Tuning a nanobody against tartronate semialdehyde reductase

The target is tartronate semialdehyde reductase, a bacterial enzyme, and the sequence here may be just one domain of it. The site spans two helices, a short strand and the adjoining loop residues.

Target sequence: MTIKVGFIGLGIMGKPMSKNLLKAGYSLVVSDRNPEAIADVIAAGAETATTPKAIAEQCDVIITMLPNSPHVKEVALGENGIIEGAKPGTVVIDMSSIAPLASREISEALKAKGIDMLDAPVSGGEPKAIDGTPVGDGRRR

Starting nanobody: QVQLVESGGGLVQAGGSLRLSCAASGFTLSNAIVYWYRQAPGKEREWVAAIIVDDGKTEYADSVKGRFTISRDNAKNTVYLQMNSLKPEDTAVYYCYVAYSRSYWGQGTQVTVSA

Numbering is sequential along each chain, not by an antibody scheme. All structures and outcomes here are computed predictions and may not reflect real binding.

On the target, one helix presents Pro35, Glu36, Ile38, Ala39, Ile42 and Ala43, a mostly nonpolar face. The binder covers it with Tyr35 from CDR1, Ile52 from CDR2 and the framework's Tyr37, Trp47 and Trp105. Its CDR3 runs past the target's strand at Thr48 and Thr50 to Gln58 on the other helix. Each mutant is made from the best design so far, initially the starting nanobody.

The first mutant pairs A50G in CDR2 with Y97W in CDR3 and, judged against the start, is predicted to bind far more weakly. The binder's Ala50 only grazes the target's Pro35, while its Tyr97 rests on Ile42 and Thr48 and hydrogen-bonds to the Thr48 backbone. The mutant has no reliable docked structure, and either substitution could be responsible.

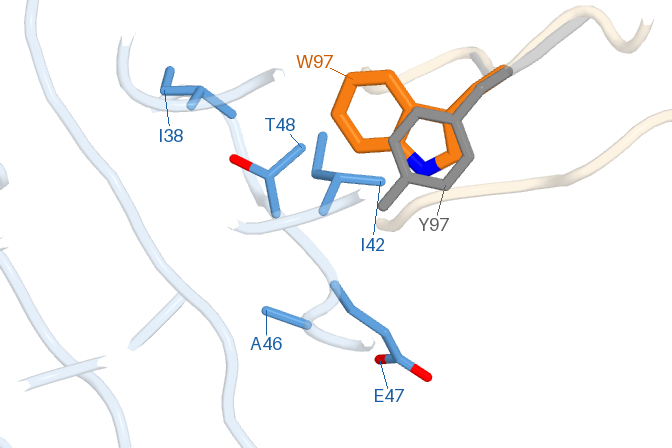
Y97W laid onto the earlier design's pose near target Ile42 and Thr48, with the old side chain gray, the new one orange and target residues blue. Here and below, any dashes link polar atoms that lie close in one sampled model; some don't hold up in repeat predictions, and the text doesn't count them.

What Y97V does on its own is sharply reduce predicted binding. No convincing complex emerges. Valine is hydrophobic, but it probably lacks the reach to cover the target's Ile42 and Thr48, and it has no hydroxyl to offer the backbone.

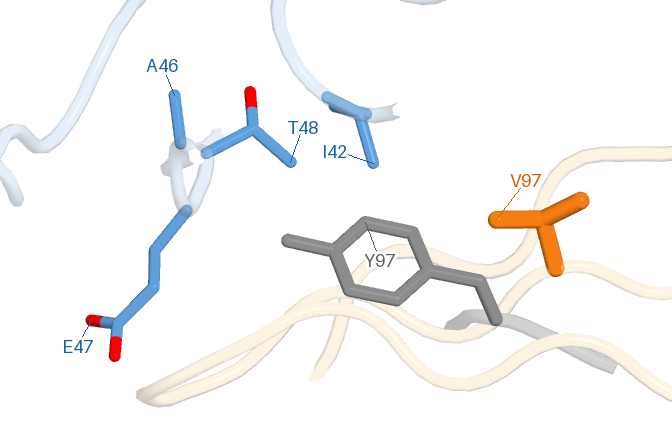
Y97V near the target's Ile42, Ala46, Glu47 and Thr48.

With Y97I and Y100N, the binder is expected to bind much less tightly. Its placement becomes uncertain. Isoleucine shares valine's shortcomings, which may be explanation enough. The binder's Tyr100 holds the target's Thr50 through backbone hydrogen bonds, which asparagine could in principle keep.

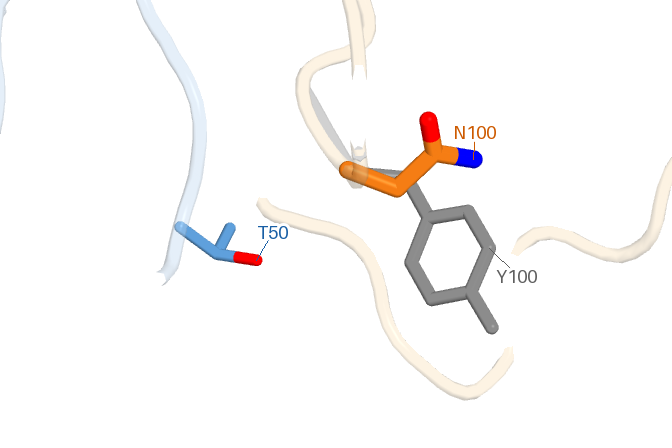
Y100N beside the target's Thr50.

Should E59H be made in CDR2, predicted recognition of the target improves greatly. The binder's Glu59 sits close to the target's Glu36, putting two negative charges together. Histidine is mostly uncharged, and here it packs against both Pro35 and Glu36. Trading repulsion for contact is the likely benefit, and this becomes the best design so far.

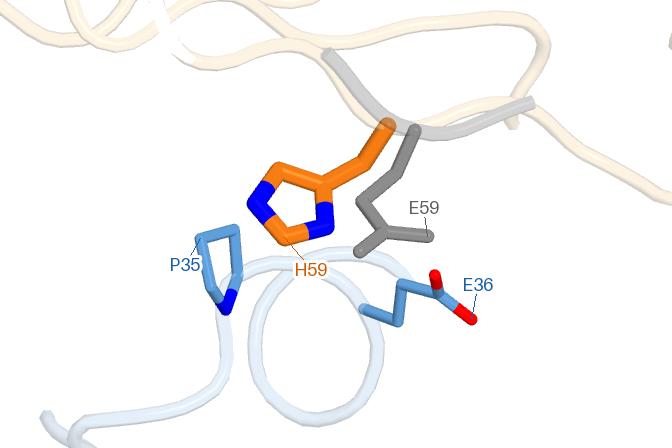
E59H beside the target's Pro35 and Glu36.

Against that design, Y35R with Y100A confers greatly diminished binding in the prediction. The binder's Tyr35 lies across the target's Pro35, Ala39 and Ile42, a nonpolar patch that probably suits a ring better than a charged arginine. The mutant finds no dependable position, though the alanine may share the blame.

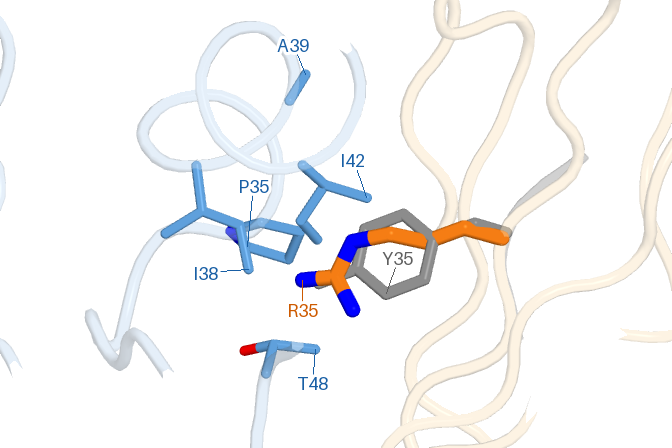
Y35R among the target's Pro35, Ile38, Ala39, Ile42 and Thr48.

A99L, in CDR3, cuts predicted binding steeply. The binder's Ala99 just brushes the target's Thr48 and Thr50, and with leucine there is no trustworthy complex. A light contact need not mean spare room: the larger side chain may push CDR3 off the strand.

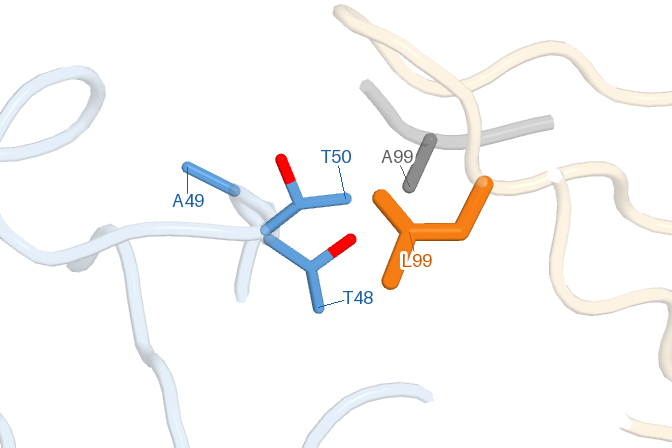
A99L beside the target's Thr48, Ala49 and Thr50.

With Y35K and R102N, the binder is expected to hold on far less tightly. Lysine again brings charge to the nonpolar helix face. Replacing Arg102 in CDR3 removes a positive charge near the target's Lys4, but also the side chain that packs against and hydrogen-bonds to Gln58. The docking is too uncertain to separate these effects.

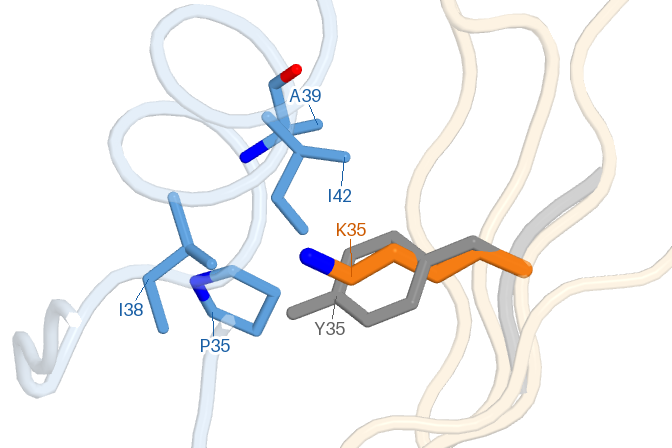
Y35K laid onto the earlier design's pose near the target's Pro35, Ile38, Ala39 and Ile42.

Should both positions turn acidic, through Y35E and R102E, predicted recognition deteriorates badly. Glutamate at binder position 102 might complement the target's Lys4, but no settled complex appears. Burying a carboxylate against the target's Ala39 and Ile42 is plausibly as costly as burying a positive charge.

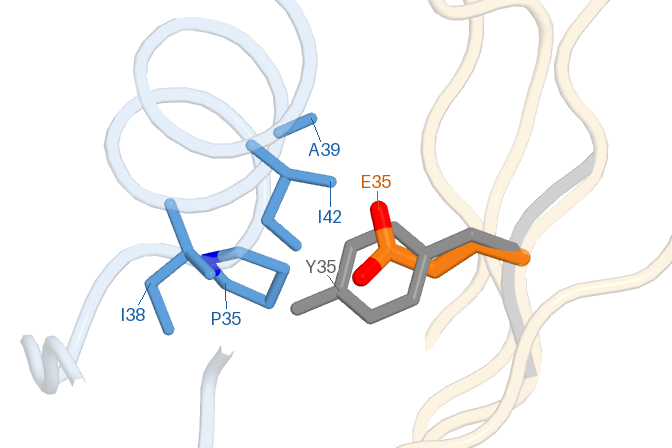
Y35E laid onto the earlier design's pose near the target's Pro35, Ile38, Ala39 and Ile42.

Judged against the best design so far, Y35L with S103N is predicted to bind far more weakly. The binder's Leu35 keeps only Ala39 of the tyrosine's partners. In CDR3, Asn103 turns serine's faint touch into packing on the target's Glu47 and Thr48 and hydrogen bonds to Thr48.

The rest of the interface shifts too. The binder's Ile33 moves from the target's Thr50 to Pro35, its Tyr100 picks up Asp32 and Ile38, and its Tyr97 lets go of Thr48. The new contacts apparently do not repay the lost ones.

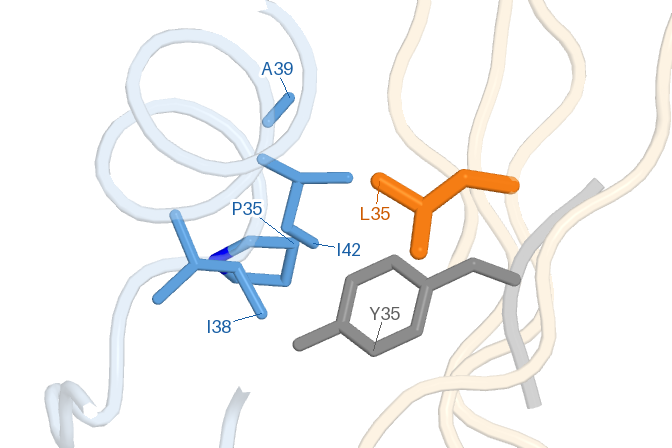
Y35L among the target's Pro35, Ile38, Ala39 and Ile42.

What S101D does is leave predicted binding about as it was. This CDR3 residue hydrogen-bonds to the target's Gln58 through its backbone, which aspartate does just as serine did. The substitution is not kept.

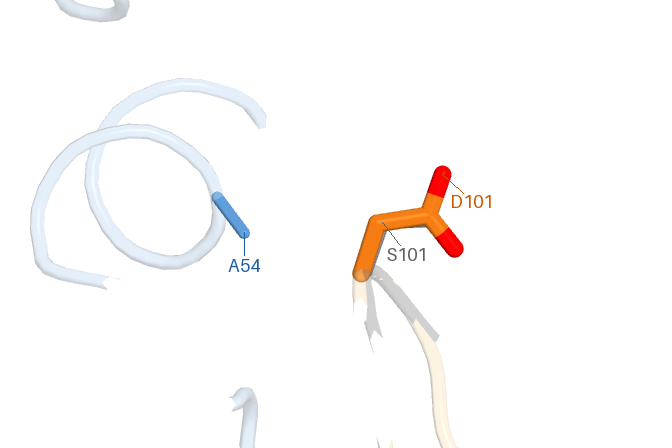
S101D near the target's Ala54.

With Y97W alone, the binder is expected to bind much less tightly. Again no credible complex forms, so this substitution does harm even without A50G. Tryptophan is aromatic, but it is bulkier and lacks the hydroxyl, suggesting that the spot by the target's Ile42 and Thr48 needs tyrosine's particular shape and polar tip.

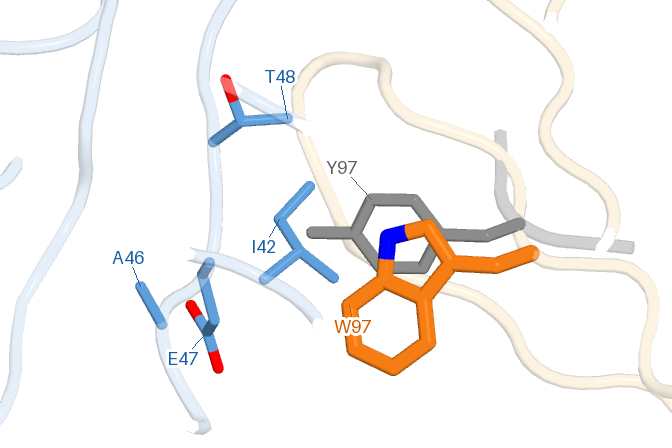
Y97W near the target's Ile42, Ala46, Glu47 and Thr48.

Should I33M in CDR1 be combined with Y97R, predicted recognition falls off sharply. The binder's Ile33 packs on the target's Thr50, but the mutant cannot be placed well enough to see whether methionine does. Arginine is the likelier culprit, since it can donate hydrogen bonds but puts a flexible, charged chain where a ring meets the target's Ile42.

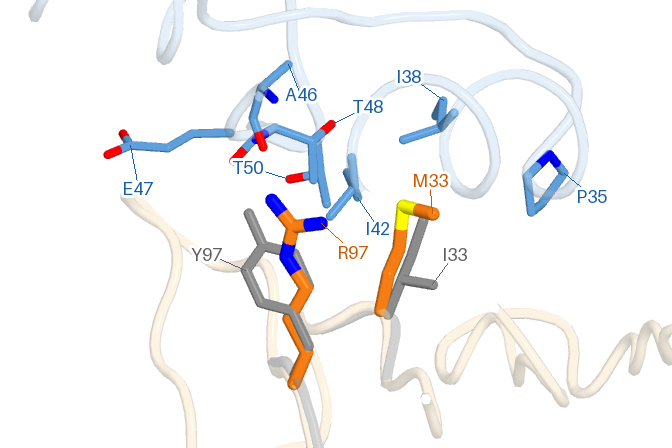
Y97R and I33M laid onto the earlier design's pose near the target's Pro35, Ile42, Thr48 and Thr50.

Y100W with R102I confers much weaker predicted binding than the best design so far. The binding arrangement is left unresolved. Tryptophan may crowd the backbone pairing with the target's Thr50, and isoleucine cannot supply a side-chain hydrogen bond to Gln58, but neither is tested alone.

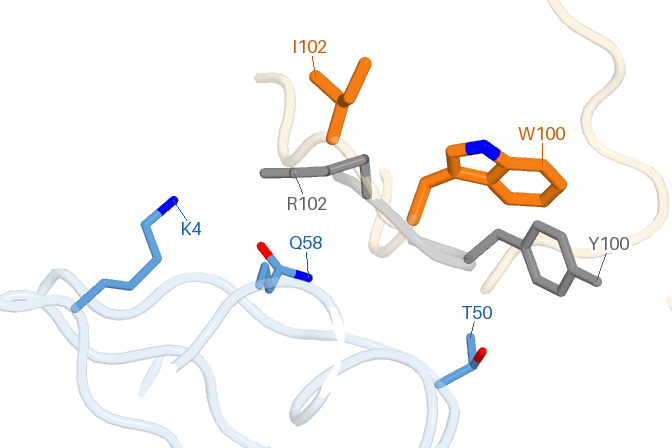
Y100W and R102I with the target's Lys4, Thr50 and Gln58.

I52L leaves predicted binding essentially unchanged. Leucine packs on the target's Pro35 as isoleucine does, although the binder's Tyr35 slips off that proline. Either aliphatic shape seems to serve, and Ile52 stays.

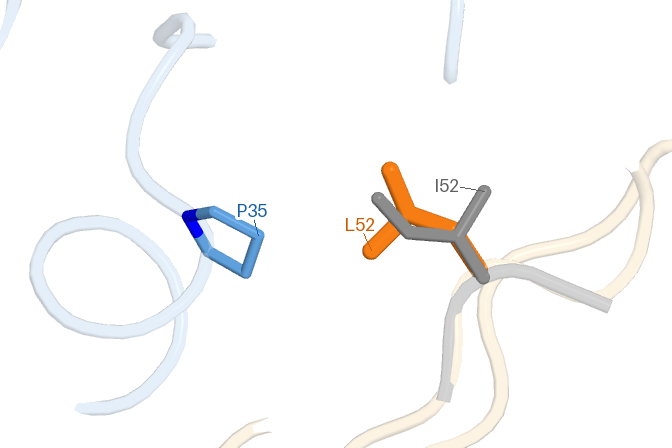
I52L beside the target's Pro35.

With I52Y and H59M, the binder is expected to bind less tightly. Both new side chains touch the target's Pro35, but methionine misses histidine's contact with Glu36, and the binder's Tyr35 again leaves the proline. Since that last change cost little with I52L, the missing Glu36 contact or the bulk of Tyr52 is a likelier cause.

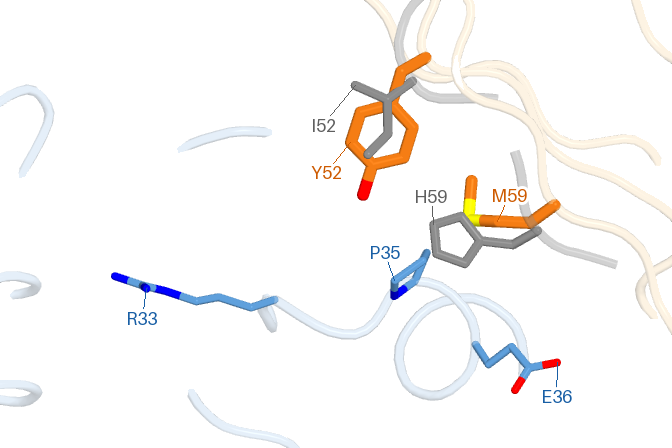
H59M and I52Y near the target's Arg33, Pro35 and Glu36.

Should I33Q and Y100T be made together, predicted recognition improves. The binder's Gln33 still packs on the target's Thr50, its Thr100 keeps the backbone hydrogen bonds there, and its Tyr35 loses touch with Pro35. These contacts do not explain the gain, though they show that position 100 can do without a ring. Both substitutions go into the best design so far.

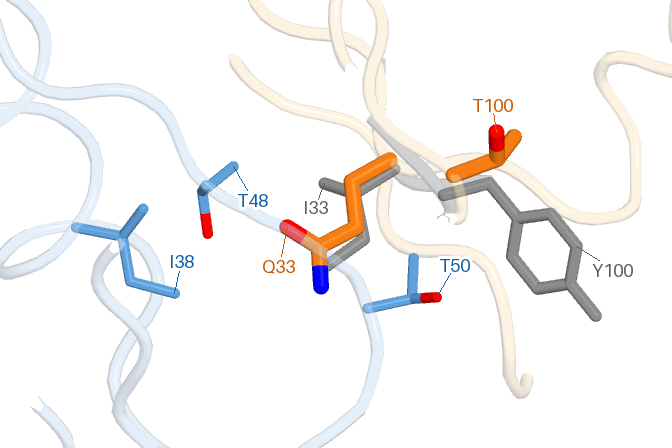
Y100T and I33Q near the target's Ile38, Thr48 and Thr50.

Judged against this design, S101F with S103Y confers greatly diminished predicted binding. The binder's Ser101 meets the target's Gln58 through its backbone, and its Ser103 only skims Glu47 and Thr48. With two large rings in their place there is no well-defined complex, perhaps because CDR3 can no longer lie close to the target.

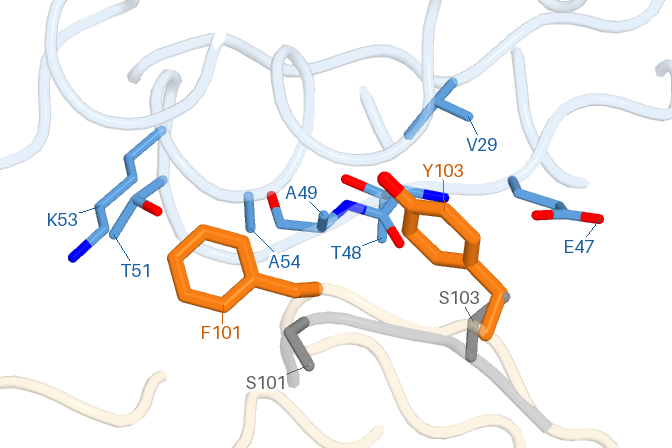
S103Y and S101F laid onto the earlier design's pose near the target's Glu47, Thr48, Ala49 and Ala54.

What D54I and S101D do together is boost predicted binding. Binder position 54, in CDR2, has no lasting target contact before or after, and Asp101 keeps the backbone bond to the target's Gln58. Elsewhere, the binder's Tyr35 regains the target's Pro35, and its Arg102 no longer sits close to Lys4. S101D made little difference on an earlier design, so D54I may contribute indirectly, but it is never tested alone. Both are kept.

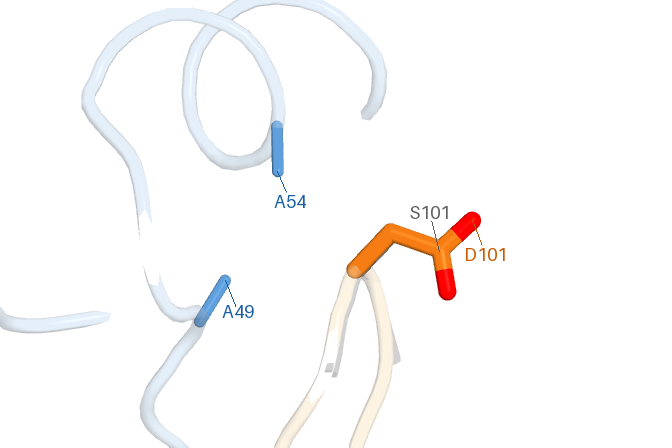
S101D near the target's Ala49 and Ala54.

That mutant is the best design overall. It carries I33Q, D54I, E59H, Y100T and S101D, has a confidently modelled interface, and is predicted to bind far better than the start.

Final nanobody: QVQLVESGGGLVQAGGSLRLSCAASGFTLSNAQVYWYRQAPGKEREWVAAIIVIDGKTHYADSVKGRFTISRDNAKNTVYLQMNSLKPEDTAVYYCYVATDRSYWGQGTQVTVSA

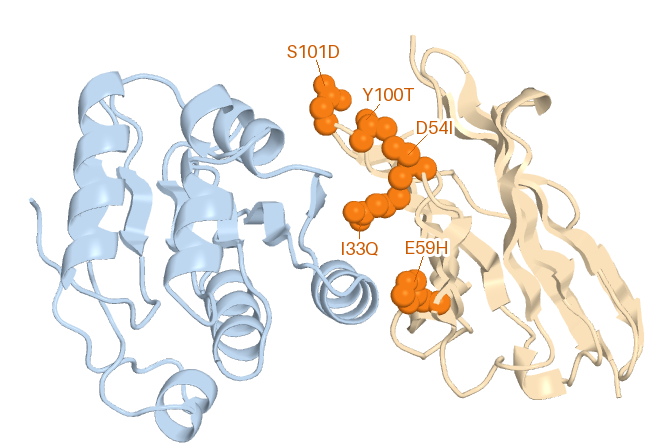
The final complex, with the target pale blue, the binder pale orange and the side chains that differ from the start as orange spheres.

On this target, the predictions favor aromatic cover for the nonpolar helix face. The binder's Tyr35 spans the target's Pro35, Ile38, Ala39 and Ile42, and every mutant replacing it fares badly, though each carries a second substitution. The evidence is firmer for the binder's Tyr97, which joins packing on Ile42 and Thr48 to a hydrogen bond with the Thr48 backbone, and for which neither valine nor tryptophan can stand in. The binder's Tyr37, Trp47 and Trp105 complete the cover but are never varied.

Near the target's Glu36, the predictions favor avoiding negative charge at binder position 59. Histidine works well there, and since it packs only on Pro35 in the final design, relief from repulsion may be its main value. Binder position 52 accepts isoleucine or leucine against the same proline.

Along the target's Thr48, Thr50 and Gln58, they favor a compact CDR3 that keeps its backbone hydrogen bonds: alanine at binder position 99, threonine at 100 (with Gln33 also against Thr50), and serine or aspartate at 101. The things to avoid are extra bulk in this stretch, charge against the nonpolar helix face, and the loss of either central tyrosine.